Researcher: The target is an antibiotic biosynthesis monooxygenase from Sphingomonadaceae.

Target sequence: MKIVIARAQVISDMREVFVGAAGACVAATRREPGCLAYDMYESLTEPGVFVAVEQWESEVAIDAHFLLPHTAAFLETAARCVTTPPLIEEYEASERRVR

Starting nanobody, numbered sequentially: EVQLLESGGGLVQAGDSLRLSCAASGRTAIILLMGWFRQAPGKEREFVAAIDWIGGNTYYADSVKGRFTISRDNAKNTVYLQMNSLKPEDTAIYYCAAARWWLLGRNPPESDFDYWGQGTQVTVSS

A model of the two together, with the target as the first chain:
């Protein structure tokens, strides 16, 4: 299982544009084969900082996600909205425990 | 892992054309920007051109605008640099580079690029 954490600072004037595109991407991505969880959050203490938290069955599922039209639409919009390239981290998770 | 392989360098005369190619292999799905930098003897490496993989937006250094054209072949994960009206000042090692992200509205700095090729020599004689 793969976990992806992506962190970006959004230009304050572009917040509404980014949130609209992000919401559409979240809805479409949740329907993808191999997507276990996908959502985006805004920091409570750092306005304009957004974090995507993603869970995928495999690296193949992540790579397939990058080939889909809804992903391309979001990335093209996000390229106008963020202040610097996002910090993107991928993790291999060996075990999930629910408490 | 991403690997980049340049080809097409060589020796030409001023006014000639040359086409460089760069093929990406490995985990190419996460590559969103590809481009070219060059380094002349005794100089710092400088940006030449780039193309993003989503919208096909192109970026050029002022010194090459109107003479060089960057293009892509998605099926081959390959970027091309068509270099026309070559000048002796274009003599350099040309490096292919790739990035996992891009921003609109500016030429990408060297620090945006995650993966680099070994370089191909272009020599333009007068």
């Amino acid at each position: 299982m793969k976990i992806v954490i992506a962190r970006a600072q959004v230009i304050s004037d572009m917040r509404e544009v980014f949130v609209g595109a992000a919401g559409a991407c979240v809805a479409a991505t949740r329907r993808e084969p191999g997507c276990l969880a996908y959502d985006m959050y805004e920091s409570l203490t750092e306005p304009g900082v957004f974090v995507a938290v993603e869970q995928w069955e495999s690296e193949v599922a992540i790579d397939a996600h990058f080939l889909l039209p809804h992903t391309a639409a979001f990335l093209e919009t996000a390229a106008r909205c963020v202040t610097t390239p996002p910090l993107i981290e991928e993790y291999e998770a060996s075990e999930r425990r629910v408490r | 892992e991403v690997q980049l392989l340049e080809s097409g360098g060589g020796l030409v005369q001023a006014g000639d054309s040359l086409r460089l190619s760069c093929a990406a292999s490995g985990r190419t799905a996460i590559i969103l920007l590809m481009g070219w930098f060059r380094q002349a003897p005794g100089k710092e490496r400088e940006f030449v051109a780039a193309i993003d993989w989503i919208g096909g937006n192109t970026y050029y250094a002022d010194s090459v605008k109107g003479r060089f054209t960057i293009s892509r072949d998605n099926a081959k994960n390959t970027v091309y640099l068509q270099m026309n009206s070559l000048k002796p000042e274009d003599t350099a090692i040309y490096y292919c580079a790739a990035a996992r992200w891009w921003l609109l509205g500016r030429n990408p700095p060297e620090s945006d690029f995650d993966y680099w090729g070994q370089g191909t020599q272009v020599t333009v004689s007068s």

Modeller: The structures, and every verdict on whether binding rises, falls or holds, are computed rather than measured.

Researcher: What does p.Ala29Ile/p.Leu32Phe/p.Leu104Ser do to the nanobody?

Modeller: In CDR1, Ala29 rests on target Asp63 and Leu32 on target Leu75. In CDR3, Leu104 lies against target Ala79 and Arg80, with a backbone hydrogen bond to Ala79. The mutant is a large predicted loss. It has no reliable pose, so contacts cannot show which replacement is responsible.

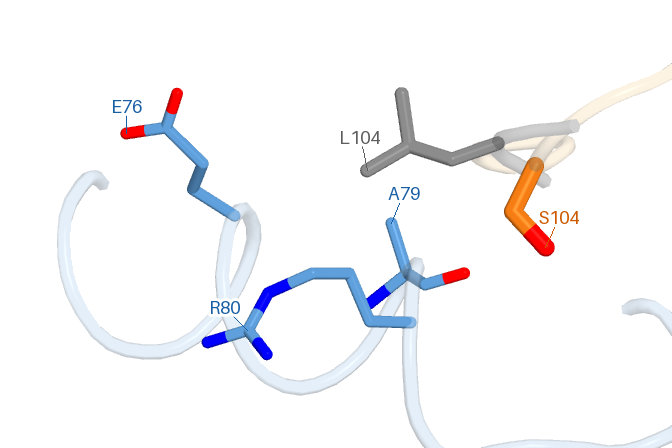
Replacement p.Leu104Ser overlaid on the parent's pose, with the old side chain gray, the new one orange, and target Glu76, Ala79 and Arg80 blue. These views use one predicted model apiece and draw its polar contacts as dashes; the text goes by what most predictions agree on, which may be fewer bonds.

Researcher: How about p.Arg27Glu/p.Leu104Glu/p.Asp112Tyr?

Modeller: Arg27 in CDR1 forms salt bridges with target Glu59, Asp63 and Glu90. In CDR3, Leu104 meets target Ala79 and Arg80, while Asp112 grazes target Pro85. This scores far below the parent and cannot be placed with confidence. Glutamate facing an acidic cluster would probably be repelled, though the other replacements may contribute.

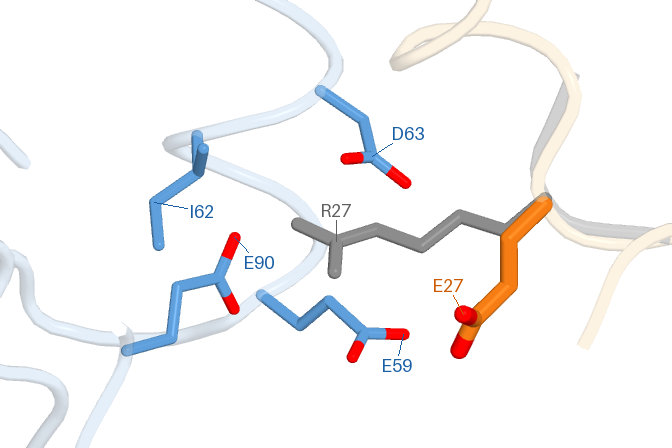
Replacement p.Arg27Glu overlaid on the parent's pose, near target Glu59, Asp63 and Glu90.

Researcher: And p.Leu104Pro?

Modeller: Leu104 has its backbone bond to target Ala79 and its packing against Ala79 and Arg80. Proline brings a predicted gain, and this mutant becomes the parent. The hydrogen bond goes but the packing stays, and binder Trp101 gains contacts with target Ala79 and Val82. The ring may hold CDR3 in a shape that fits well enough to outweigh the lost bond.

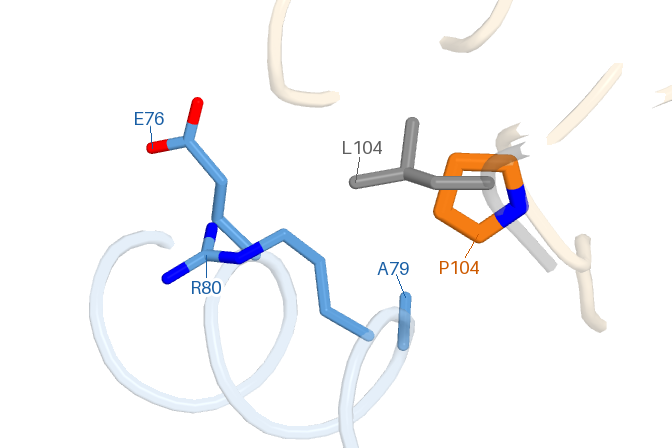
Replacement p.Leu104Pro beside target Glu76, Ala79 and Arg80.

Researcher: What happens with p.Trp101Ile?

Modeller: This CDR3 tryptophan covers a nonpolar target patch made of Leu75, Ala78, Ala79, Val82, Pro85 and Pro86. The predicted loss is large, and no dependable pose emerges. Isoleucine is also hydrophobic, but probably too small to span the surface that the flat indole ring covers.

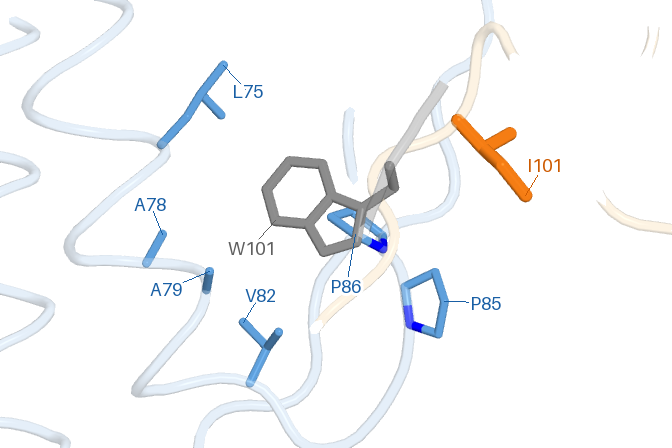
Replacement p.Trp101Ile among target Leu75, Ala78, Ala79, Val82, Pro85 and Pro86.

Researcher: What about p.Trp53Arg, in CDR2?

Modeller: Trp53 has no consistent contact with the target. The mutant scores above the parent and takes its place. Arg53 donates a hydrogen bond to the backbone of target Phe66, and binder Ala29 picks up target Leu67. A long, flexible donor seems able to reach a backbone oxygen that tryptophan leaves unused.

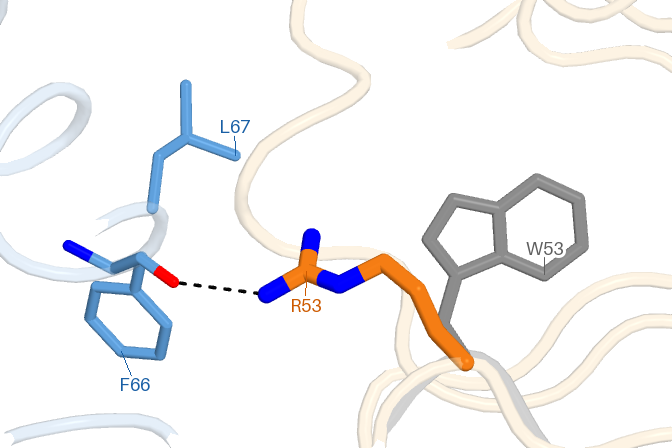
Replacement p.Trp53Arg beside target Phe66 and Leu67.

Researcher: How does p.Ala29Ser/p.Arg53Glu/p.Pro104Arg fare?

Modeller: Ala29 touches target Asp63 and Leu67, Arg53 bonds to target Phe66, and Pro104 sits against target Ala79 and Arg80. The result is a large predicted loss. Ser29 gains a hydrogen bond to target Asp63, and Arg104 a salt bridge to target Glu76, but these positions give up Leu67 and Arg80. Glu53 has no stable partner, and binder Trp102 leaves Glu76. The new polar bonds apparently cannot repay those losses, though no single replacement can be blamed.

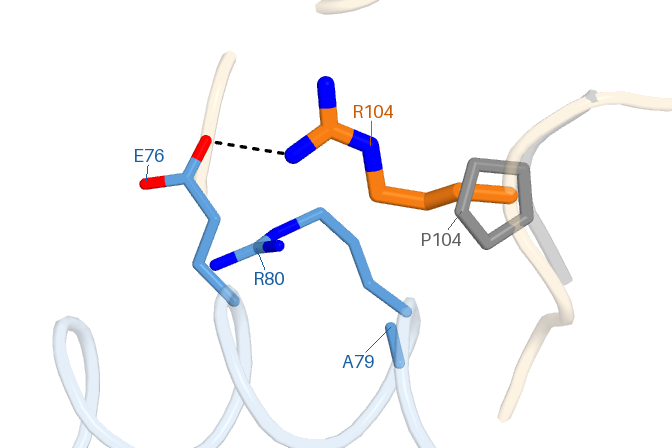
Replacement p.Pro104Arg with target Glu76, Ala79 and Arg80.

Researcher: And p.Arg53Lys/p.Trp102Phe/p.Leu103Gly?

Modeller: Arg53 holds the backbone of target Phe66. In CDR3, Trp102 lies on the target's helical Leu75, Glu76 and Ala79, and Leu103 on its loop residues Thr84 and Pro85. The mutant scores far below the parent, with no trustworthy pose. Shrinking neighbouring hydrophobic side chains plausibly removes packing, and glycine may loosen the loop, but lysine's share is unknown.

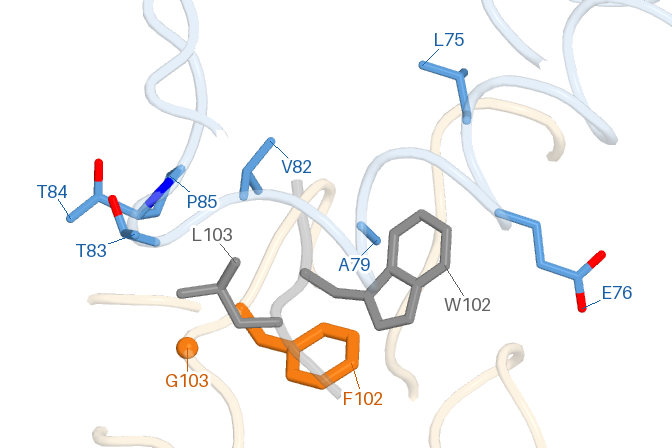
Replacements p.Trp102Phe/p.Leu103Gly near target Leu75, Glu76, Ala79, Thr84 and Pro85.

Researcher: What comes of p.Ala29Pro/p.Leu33Ala/p.Leu103Phe?

Modeller: Ala29 meets target Asp63 and Leu67, Leu33 in CDR1 has no lasting target contact, and Leu103 meets target Thr84 and Pro85. Together the replacements cause a large predicted loss and leave the pose uncertain. Pro29 or Ala33 might distort CDR1, but this mutant cannot separate the effects.

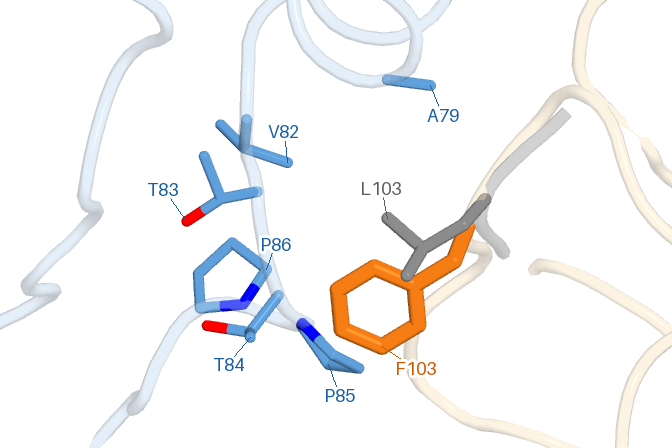
Replacement p.Leu103Phe overlaid on the parent's pose, near target Val82, Thr83, Thr84 and Pro85.

Researcher: What about p.Thr28Pro/p.Ala29Ser/p.Pro104Leu?

Modeller: Thr28 in CDR1 has no regular partner, Ala29 touches target Asp63 and Leu67, and Pro104 touches target Ala79 and Arg80. This one scores below the parent. Pro28 stays unengaged, Ser29 bonds to the backbone of target Asp63, and Leu104 recovers its backbone bond. Binder Leu103 gains target Val82, while Trp101 loses target Ala79. Undoing the helpful Pro104 may explain the decline, although the CDR1 replacements could matter too.

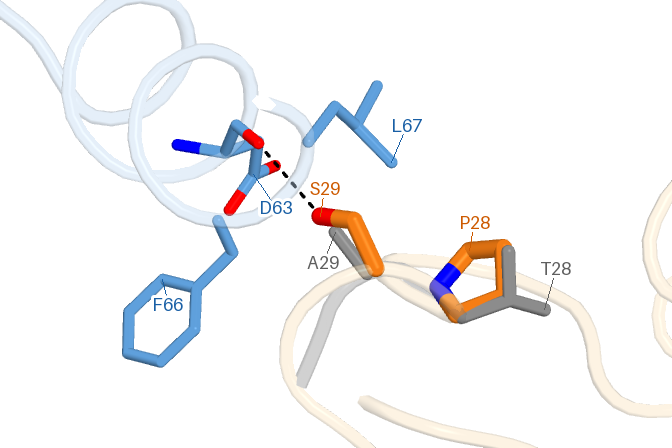
Replacements p.Thr28Pro/p.Ala29Ser beside target Asp63, Phe66 and Leu67.

Researcher: What does p.Gly55Asp do?

Modeller: Gly55 in CDR2 only brushes target Glu76. The mutant scores about level with the parent, which is retained. Asp55 packs against Glu76 but brings like charges together, so the added contact and the repulsion may cancel.

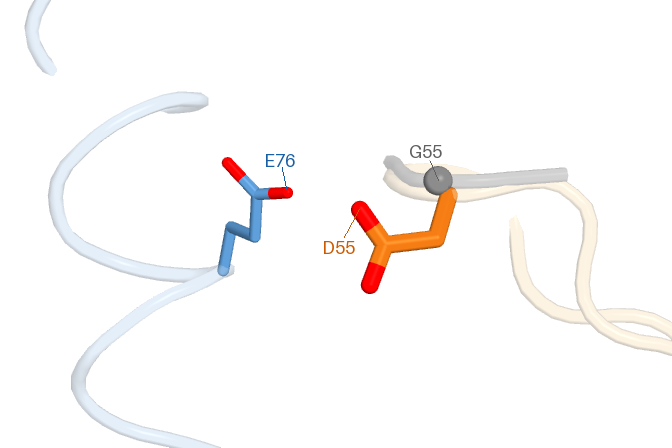
Replacement p.Gly55Asp next to target Glu76.

Researcher: And its neighbour, p.Ile54Gly?

Modeller: Ile54 in CDR2 leans on the target helix at Ala72, Leu75 and Glu76. Removing its side chain gives a predicted loss. Glycine keeps no steady contact there, which suggests that the nonpolar packing is useful.

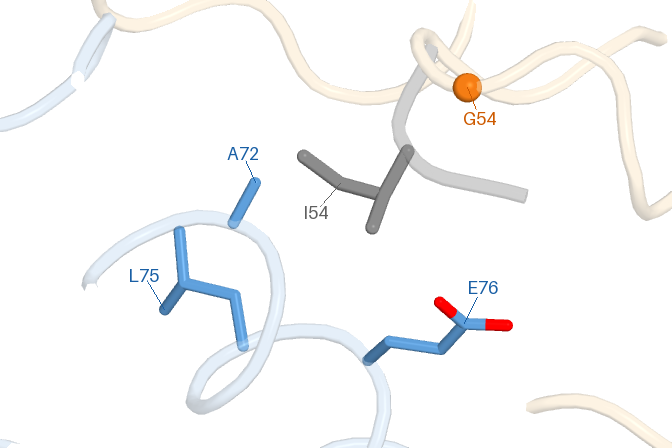
Replacement p.Ile54Gly with target Ala72, Leu75 and Glu76.

Researcher: How does p.Asp52Ser/p.Gly55Asp/p.Leu103Phe compare?

Modeller: Asp52 in CDR2 has no persistent target contact, Gly55 skims target Glu76, and Leu103 rests on target Thr84 and Pro85. This is a predicted gain, and all three replacements pass into the parent. Phe103 spreads across target Val82, Thr83, Thr84 and Pro85. Ser52 remains unengaged, Asp55 meets Glu76, and binder Pro104 loses target Arg80. Since Asp55 alone is neutral, broader aromatic packing is a plausible cause, but Ser52 may contribute. The earlier loss involving Phe103 may therefore reflect its companions.

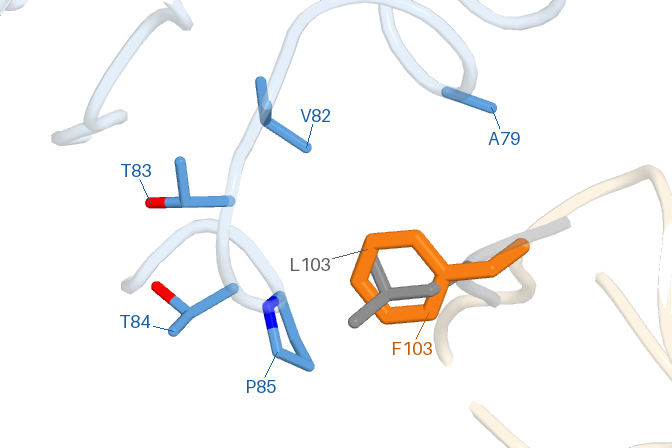
Replacement p.Leu103Phe beside target Val82, Thr83, Thr84 and Pro85.

Researcher: What happens with p.Arg27Tyr/p.Ile30Leu/p.Ile54Glu?

Modeller: Arg27 pairs with target Glu59, Asp63 and Glu90, Ile30 in CDR1 just reaches Asp63, and Ile54 covers target Ala72, Leu75 and Glu76. The mutant scores far below the parent and lacks a convincing pose. Removing the positive charge and putting an acid near target Glu76 could both hurt.

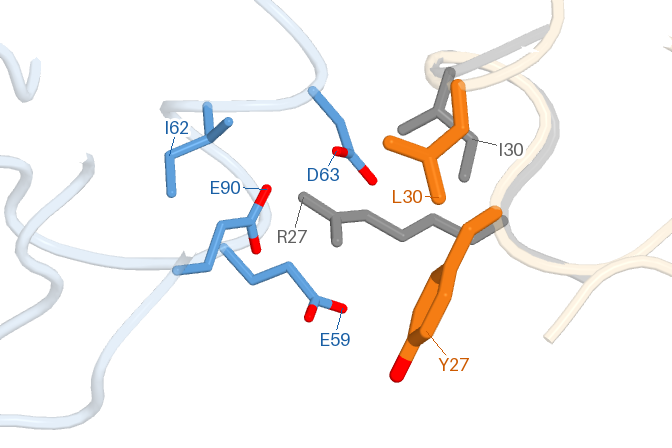
Replacements p.Arg27Tyr/p.Ile30Leu overlaid on the parent's pose, near target Glu59, Asp63 and Glu90.

Researcher: What about p.Arg27Gly?

Modeller: Besides forming its salt bridges, Arg27 packs against target Glu59 and Asp63. A large predicted loss follows from this replacement alone. Gly27 has no stable hold on the target, so the arginine looks like an anchor on the acidic cluster.

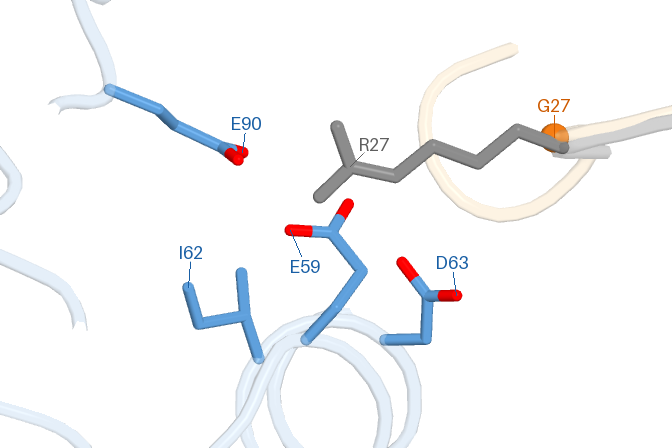
Replacement p.Arg27Gly with target Glu59, Ile62, Asp63 and Glu90.

Researcher: And p.Ile54Ser?

Modeller: Ile54 spans target Ala72, Leu75 and Glu76. With serine, the design scores below the parent. Only the Glu76 contact survives. As with glycine, the likely cost is the missing nonpolar contact with Ala72 and Leu75.

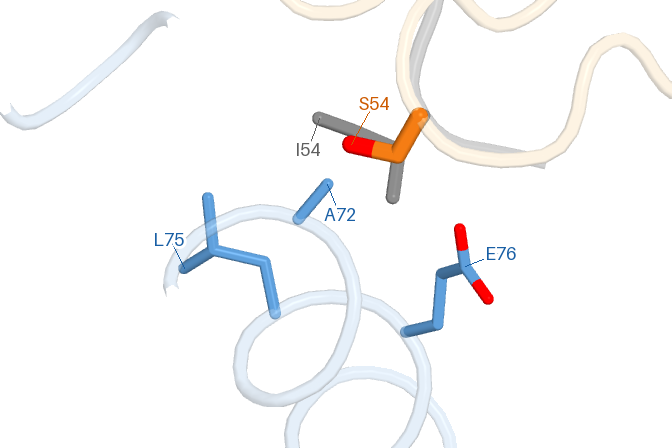
Replacement p.Ile54Ser beside target Ala72, Leu75 and Glu76.

Researcher: What does p.Arg27Tyr do by itself?

Modeller: Arg27 bridges to target Glu59, Asp63 and Glu90, and exchanging it produces a large predicted loss. Tyr27 hydrogen-bonds to Glu59 and Glu90 and lies against Glu59, but forms no salt bridges. Binder Ala29 also loses target Leu67, and Phe103 loses target Val82. Neutral hydrogen bonds appear to be a poor substitute for positive charge here.

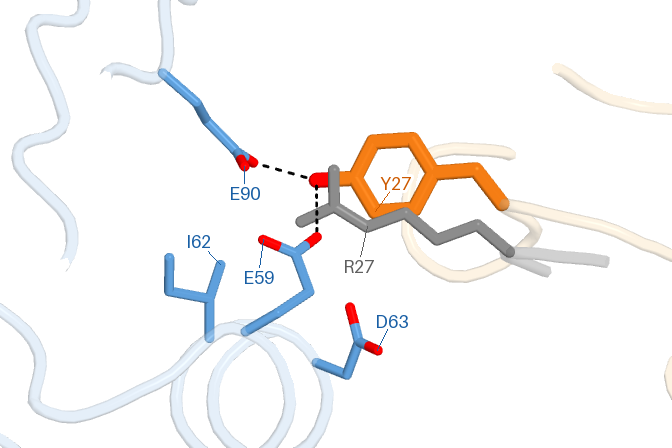
Replacement p.Arg27Tyr with target Glu59, Ile62, Asp63 and Glu90.

Researcher: Which design is best overall?

Modeller: The one carrying p.Asp52Ser/p.Trp53Arg/p.Gly55Asp/p.Leu103Phe/p.Leu104Pro. It scores far above the starting nanobody, and its interface is predicted with confidence.

Final sequence: EVQLLESGGGLVQAGDSLRLSCAASGRTAIILLMGWFRQAPGKEREFVAAISRIDGNTYYADSVKGRFTISRDNAKNTVYLQMNSLKPEDTAIYYCAAARWWFPGRNPPESDFDYWGQGTQVTVSS

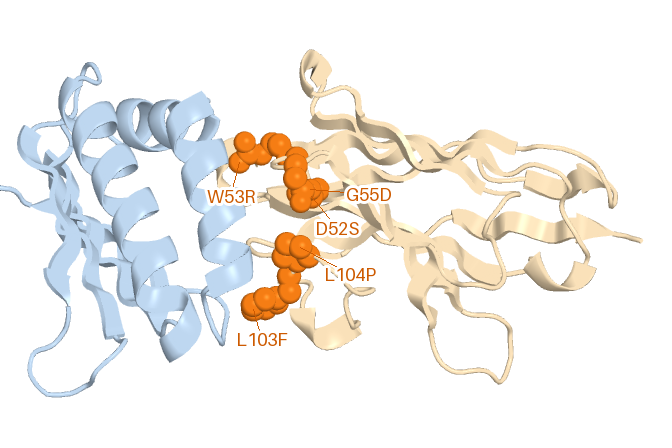
The whole final complex, with the target pale blue, the binder pale orange, and side chains that differ from the start as orange spheres.

Researcher: What does this target want from a binder?

Modeller: The predictions favor a charged anchor together with broad hydrophobic packing. The clearest needs are arginine at binder position 27, facing target Glu59, Asp63 and Glu90, and tryptophan at 101, covering the patch from target Leu75 to Pro86. They also favor arginine at 53 for the backbone of target Phe66, a sizeable nonpolar side chain at 54 against the helix, and proline at 104 beside target Ala79. Binder Trp102 and Phe103 extend the aromatic surface, and Ala29 and Leu32 add packing, though the evidence for these comes only from combined replacements.

The predictions argue against removing the charge at binder position 27 or shrinking the side chains at 54 and 101. They also discourage trading established contacts for new polar bonds, since several mutants gain such bonds and still score below the parent.